The target is a bacterial transketolase C-terminal domain-containing protein, possibly just one domain of it, and the binder is a nanobody.

Target sequence: MTEGPVPEEEYVIDFGKGDVKRAGKDVTLIAWGGMVAKSLAVADDLARENIDVEVVDPRTLVPLDRDLLIESVKKTEHVVIAQEAVRRGGVASDLASIIQEEAFDYLDAPIQIVAGKNTPIPYNKSLESSCIPQEEDIAAGVKRAVYADQPVEDLS

Starting nanobody: QVQLVESGGGSVQAGGSLRLSCAASGTTFRLIAAGWFRQAPGKEREGVAALRVGDGGKYYADSVKGRFTVSLDNAKNTVYLQMNSLKPEDTALYYCAALVTLRDEYGRPRVKEYWGQGTQVTVSA

The predicted pose of the binder on its target:
């Protein structure tokens, strides 16, 4: 069973309007396609650890809902971008570049990217599933973003 | 730096087909996303179809779903809009837009949005 994203070939949307899937105040988790459901599950789990995750789906990139993204980053000051593809195979690095150029002064920590794992060629579906980010990978990325600016003694 | 040139517009009878092309050229760049927009006289510009490079996400306006198809030839940096079953209400000036990454004079990546000049599509009853 494949849990990866399904392209939205017939999806009808308001062009240039992103979607805040879950409001939060501590970290902006940008996700699309198949990563949205996993990101929402991670946000619910991390709320129990007092980490309030905002989940944002940018939807179209032309036009990009820049105001939505920048306003979220100004509020949370921490950013994670989750994509199903490996880092070089998707657009997460391009989104990070936009956010850094336009909102650098609001970031309290480096932008974290959670992406597919680089494997040569999967031999079966089990190996293919393990290449896609799982909830624990996304959660780890969120914690890296949120805790990057804390002194070590405060983490005890 | 990057120029988008639309082609393939023209006049056609209702029920006909046209294929629009949008060729992106210029300084070395990487295409991130592209889309088609249209504006009829006296109306606001509206999105028609868009795609994300990489994951293949495609989006369509409700009014064109099932009739129009957006596609990309990444090797040629050319975006297409196949328009079938055309209606008089599809008459508009059609624009191509693209989001690209290019490098500035210091080699730093920059993300920029470019627009074409538009190509006219006229559908007669």
């Amino acid at each position: 069973m494949t849990e990866g994203p399904v392209p939205e070939e017939e999806y009808v949307i308001d062009f240039g309007k992103g979607d805040v899937k879950r409001a939060g105040k501590d970290v902006t988790l940008i996700a699309w396609g198949g990563m949205v459901a996993k990101s929402l599950a991670v946000a619910d789990d991390l709320a129990r650890e007092n980490i309030d995750v905002e989940v944002v789906d940018p939807r179209t990139l032309v036009p990009l809902d820049r105001d939505l993204l920048i306003e979220s980053v100004k509020k949370t000051e921490h950013v994670v971008i989750a994509q199903e593809a490996v880092r070089r195979g998707g657009v997460a690095s391009d989104l990070a570049s936009i956010i850094q150029e336009e909102a650098f002064d609001y970031l309290d920590a480096p932008i974290q990217i959670v992406a597919g794992k680089n494997t040569p060629i999967p031999y079966n579906k089990s190996l293919e599933s393990s290449c896609i980010p799982q909830e624990e990978d996304i959660a780890a990325g969120v914690k890296r973003a949120v805790y990057a600016d804390q002194p070590v003694e405060d983490l005890s | 730096q990057v120029q988008l040139v639309e082609s393939g517009g023209g006049s056609v009878q209702a029920g006909g087909s046209l294929r629009l092309s949008c060729a992106a050229s210029g300084t070395t760049f990487r295409l991130i996303a592209a889309g088609w927009f249209r504006q009829a006289p006296g109306k606001e510009r509206e999105g028609v179809a868009a795609l994300r490079v990489g994951d293949g996400g495609k989006y369509y306006a409700d009014s064109v779903k099932g009739r129009f198809t957006v596609s990309l030839d990444n090797a040629k940096n050319t975006v297409y809009l196949q328009m079938n079953s055309l209606k008089p209400e599809d008459t508009a000036l059609y624009y191509c837009a693209a989001l690209v990454t290019l490098r500035d004079e210091y080699g730093r990546p920059r993300v920029k949005e470019y627009w074409g000049q538009g190509t006219q599509v006229t559908v007669s009853a």

The site combines a loop running from the target's R59 to L64, nearby F15 and W32, and a helical surface bearing V91, D94, I98 and E101. Numbering is sequential along each chain and follows no antibody scheme. Every structure and outcome here is a computed estimate, and none has been measured. Each round makes changes to the incumbent, the best nanobody so far, and is compared with it.

Q: What does R110→H in CDR3 do?

A: It ranks far lower. The binder's R110 forms a salt bridge with the target's E101, whereas the variant has no reliable placement. Histidine, shorter and mostly neutral, probably cannot maintain that pairing.

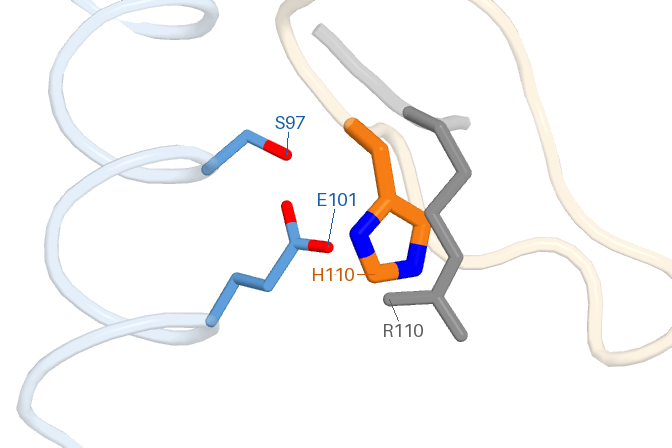
R110→H overlaid on the earlier pose near target S97 and E101, with the old side chain gray, the new one orange and target residues blue. Dashes in these pictures mark polar contacts in a single prediction; the text follows the consensus of the predictions, so the two can differ.

Q: How does T101→W in CDR3 fare?

A: It comes out behind in the prediction. The threonine hydrogen-bonds to the target's D94, while tryptophan finds no lasting partner, perhaps because it is too bulky. The binder's D62 also loses touch with target V12.

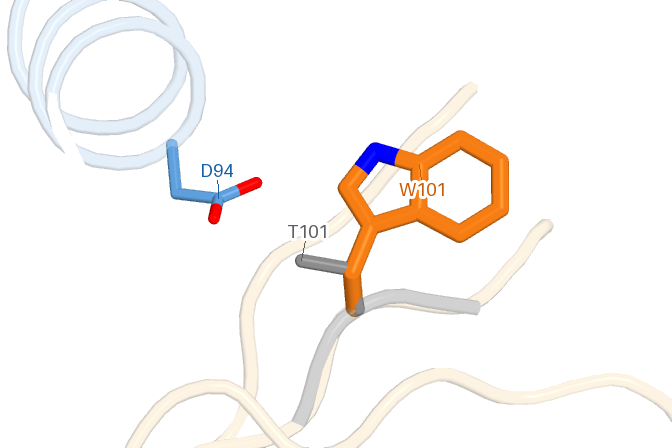
T101→W beside target D94.

Q: What about G57→S in CDR2?

A: This is computed to be unfavorable. Neither residue holds a steady contact. Elsewhere, the binder's R52 gains a salt bridge to target D57, and its Y59 leaves target F15. The loop may depend on glycine's flexibility, though the contacts do not settle this.

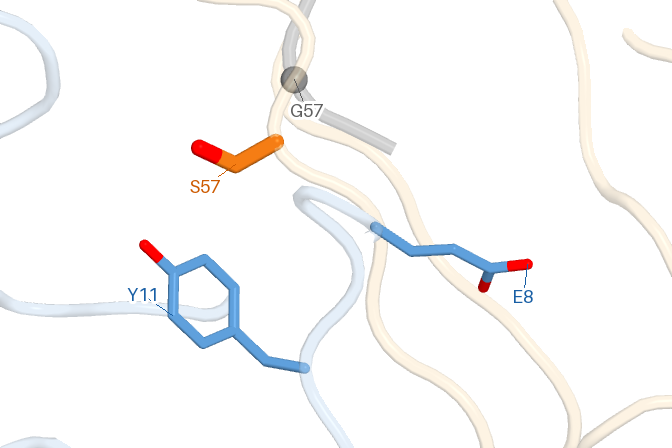
G57→S near target E8 and Y11.

Q: What happens with R52→D in CDR2 and V100→I in CDR3?

A: The pair ranks much lower, and its docking is uncertain. The binder's R52 lies against target W32 and L61 and hydrogen-bonds to the backbone of target R59, while V100 has no regular contact. Losing arginine's reach and hydrogen-bond donors is the likelier cause, but the changes are not separated.

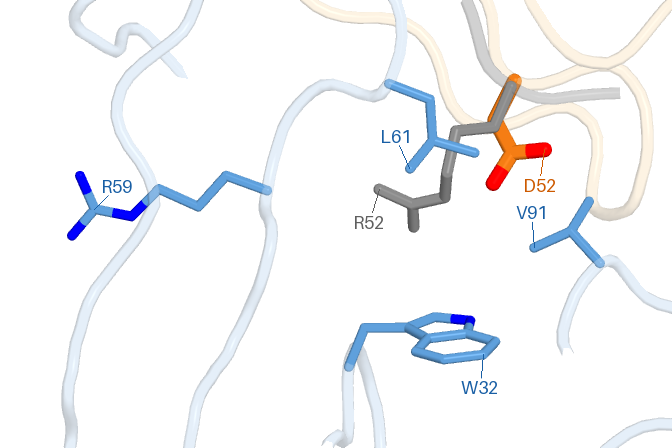
R52→D overlaid on the earlier pose among target W32, R59, L61 and V91.

Q: How do A33→V in CDR1 and R52→L and K58→R in CDR2 fare together?

A: They rank lower, with no dependable pose. The binder's A33 nestles against target L61 and V62, and its K58 only grazes target E9 and Y11. Valine may crowd the loop, and leucine cannot supply the side-chain hydrogen bond of R52, but no single change can be blamed.

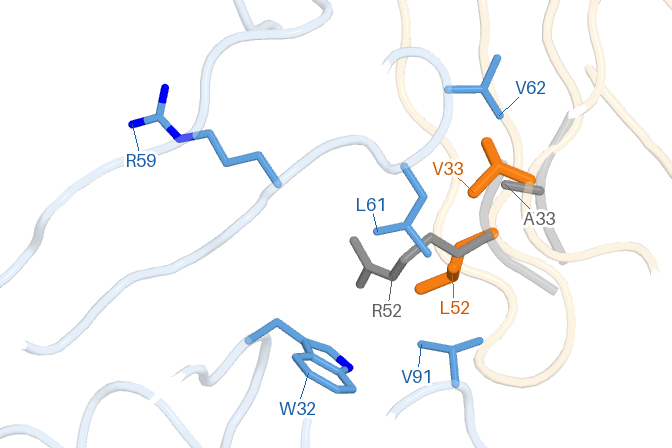
A33→V and R52→L overlaid on the earlier pose with target W32, R59, L61, V62 and V91.

Q: What does L99→W in CDR3 do?

A: The prediction puts it far behind. The leucine rests on the target's L61, and with tryptophan the complex has no clear arrangement. A large, rigid ring probably does not fit here.

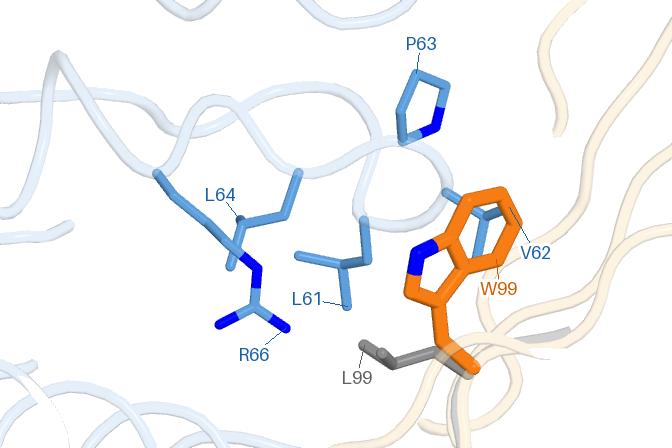
L99→W overlaid on the earlier pose by target L61, V62, P63, L64 and R66.

Q: What about I32→P in CDR1 with T101→S in CDR3?

A: The pair comes out ahead in the prediction and becomes the incumbent. Isoleucine touches target V91 and D94, proline here only D94, and serine drops threonine's hydrogen bond to D94. Target V62 trades contact with the binder's A33 for L99, and the binder's K112 gains a salt bridge to target E101. The benefit may come from this resettling, and neither change can claim it alone.

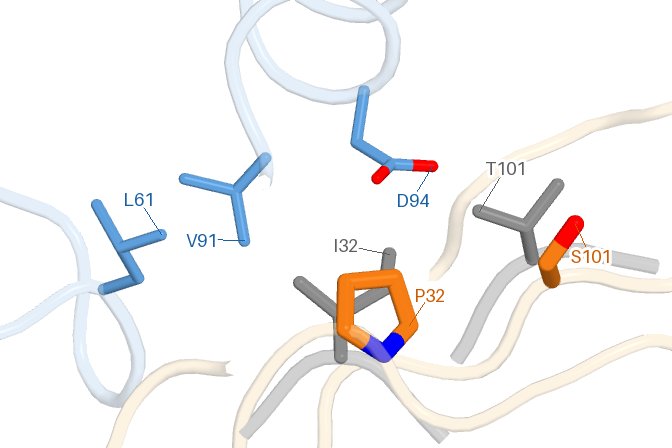
I32→P and T101→S with target L61, V91 and D94.

Q: How does K112→M in CDR3 fare?

A: It is computed to be strongly unfavorable, leaving the binder's position in doubt. Methionine has roughly lysine's length but no charge, so losing the salt bridge to target E101 is a plausible cause.

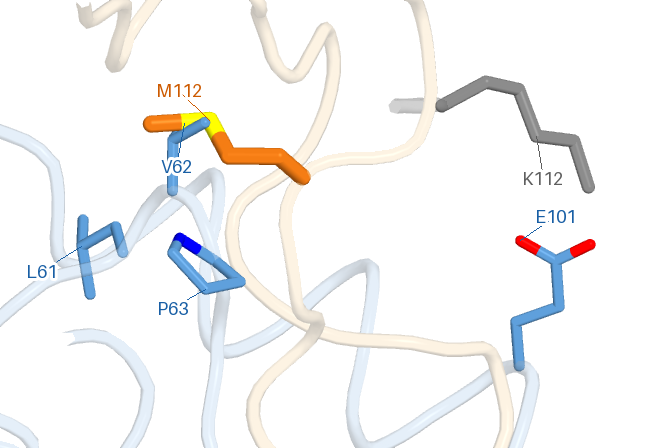
K112→M overlaid on the earlier pose near target L61, V62, P63 and E101.

Q: What happens with L99→M in CDR3?

A: It ranks higher and is carried forward. Leucine now touches target L61, V62 and I98, while methionine keeps only L61, and the binder's Y59 leaves target I13. These contacts do not explain the gain. A flexible, unbranched chain may settle more easily than leucine or tryptophan.

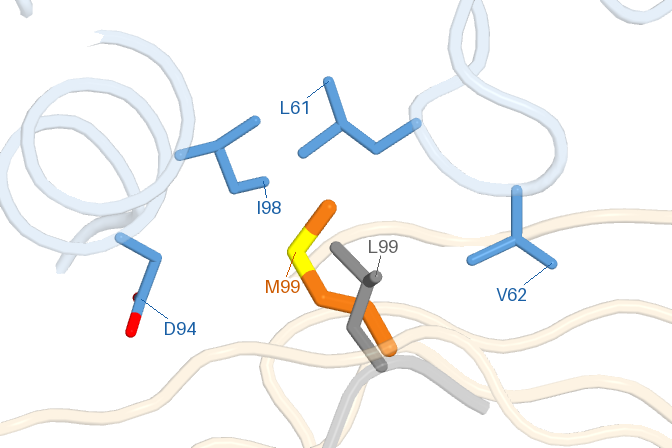
L99→M among target L61, V62, D94 and I98.

Q: What does A50→S in CDR2 do?

A: The change is computed to be favorable and joins the incumbent. Serine keeps alanine's contact with target F15, adds T60, and hydrogen-bonds to the backbone of V62. Its hydroxyl appears to satisfy a polar group on the target loop with little added bulk.

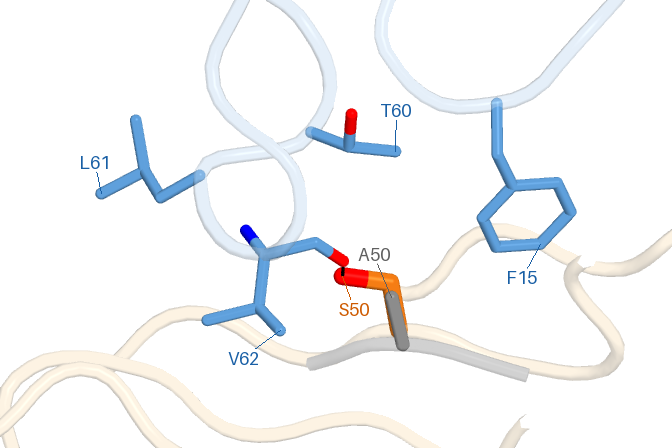
A50→S with target F15, T60, L61 and V62.

Q: How about R52→W in CDR2?

A: It ranks far lower. Tryptophan keeps contact with target W32 and L61 and adds P58 and V91, but loses arginine's bond to the R59 backbone, which the binder's Y59 now engages. The binder's S50 leaves target T60, and its D55 bonds to the backbone of target E84, bringing two negative charges close. Extra packing seems a poor substitute for arginine's polar tip.

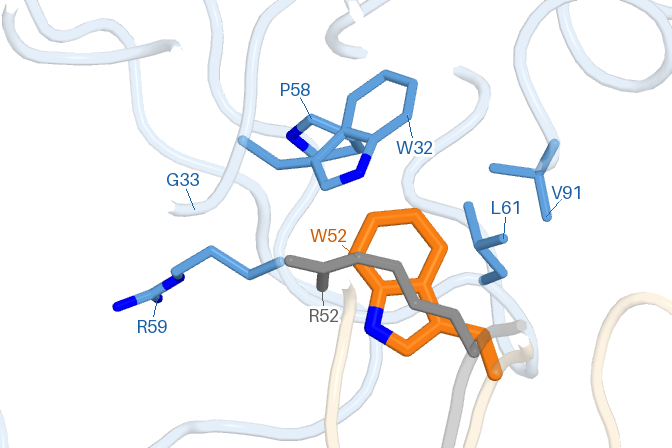
R52→W among target W32, G33, P58, R59, L61 and V91.

Q: What does G35→V in CDR1 do?

A: It comes out far behind in the prediction, with no trustworthy docking. The glycine just brushes target V62, so a branched side chain may obstruct that close approach or disturb the nanobody itself.

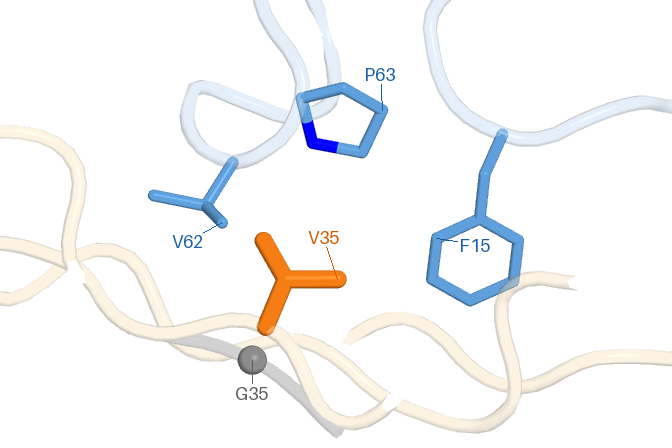
G35→V overlaid on the earlier pose near target F15, V62 and P63.

Q: How do P32→I in CDR1 and R52→D in CDR2 fare?

A: Together they rank much lower and yield no convincing pose. Proline by now touches both V91 and D94 on the target, and arginine still meets W32, L61 and the R59 backbone. Every replacement of the binder's R52 has lost ground, which makes it the main suspect.

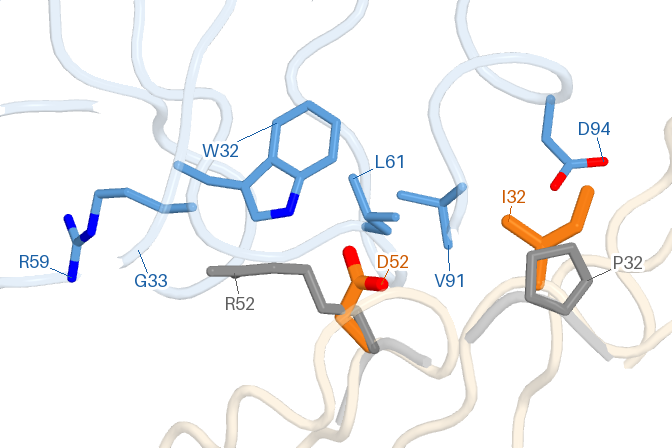
R52→D and P32→I overlaid on the earlier pose with target W32, G33, R59, L61, V91 and D94.

Q: What happens with P32→I in CDR1, D55→E in CDR2 and E113→D in CDR3?

A: The trio ranks higher and becomes the incumbent. Isoleucine keeps proline's contacts with target V91 and D94. Where D55 only skims target W32 and G33, the longer glutamate hydrogen-bonds to W32 and to the backbone of E84 and A85, packing against both. The binder's E113 hardly reaches target V62 and P63, but aspartate forms a salt bridge with target R66. A bond that the binder's S101 has meanwhile made to target D94 disappears. The new polar contacts plausibly help, though their separate effects are unknown.

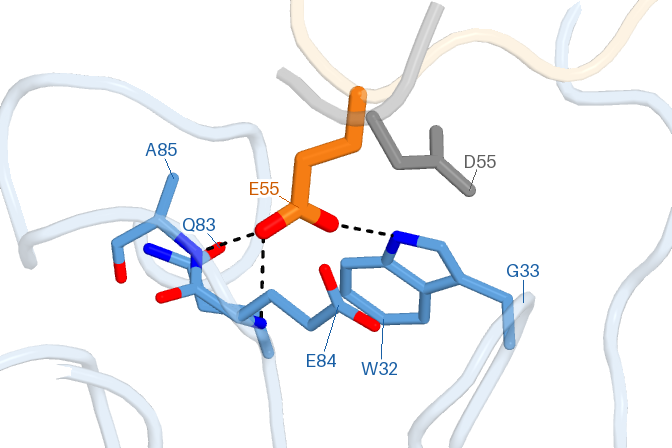
D55→E with target W32, G33, Q83, E84 and A85.

Q: What about A33→L in CDR1 with Y59→E in CDR2?

A: This is computed to be highly unfavorable, and the placement becomes unreliable. Alanine sits against target L61, while tyrosine lies along target R59 and T60 and bonds to the R59 backbone. Leucine may be too large, and glutamate gives up the aromatic surface, so either could be responsible.

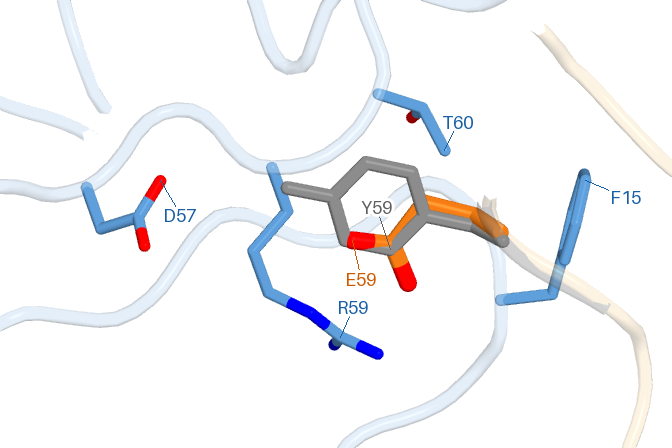
Y59→E overlaid on the earlier pose near target F15, D57, R59 and T60.

The best design overall is the incumbent from round 14, which carries A50→S, D55→E, L99→M, T101→S and E113→D, with I32 restored. It ranks far higher than the start, and its interface is predicted with confidence.

Final nanobody: QVQLVESGGGSVQAGGSLRLSCAASGTTFRLIAAGWFRQAPGKEREGVASLRVGEGGKYYADSVKGRFTVSLDNAKNTVYLQMNSLKPEDTALYYCAAMVSLRDEYGRPRVKDYWGQGTQVTVSA

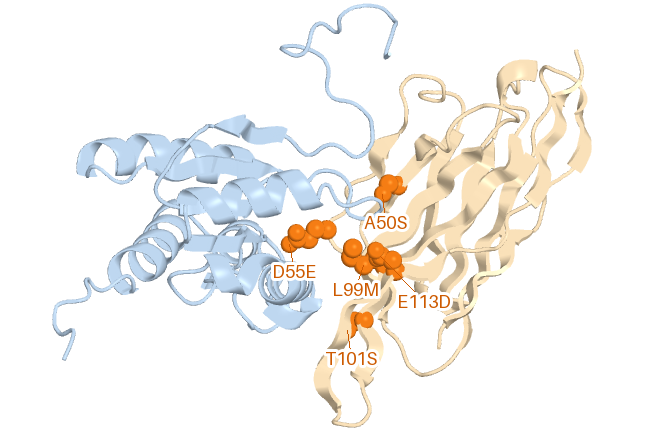
The final complex, with the target pale blue, the binder pale orange and side chains that differ from the start as orange spheres.

The predictions favor a binder that covers the target's R59–L64 loop with close-fitting nonpolar residues and hydrogen-bonds to its backbone. The binder's A33, F37 and flexible M99 supply the packing, while small polar S50, long-reaching R52 and aromatic Y59 supply the bonds. On the helical surface, the binder's I32 and V111 cover target V91, D94 and I98. Around these, the favored design pairs its R30 with target D94, its D113 with target R66, and its E55 with target W32 and the E84–A85 backbone.

The predictions argue against replacing the binder's R52 or G57, putting tryptophan at 99 or 101, or enlarging G35 and, less certainly, A33. They also favor keeping positive charge at 110 and 112, although neither salt bridge to target E101 appears among the final contacts.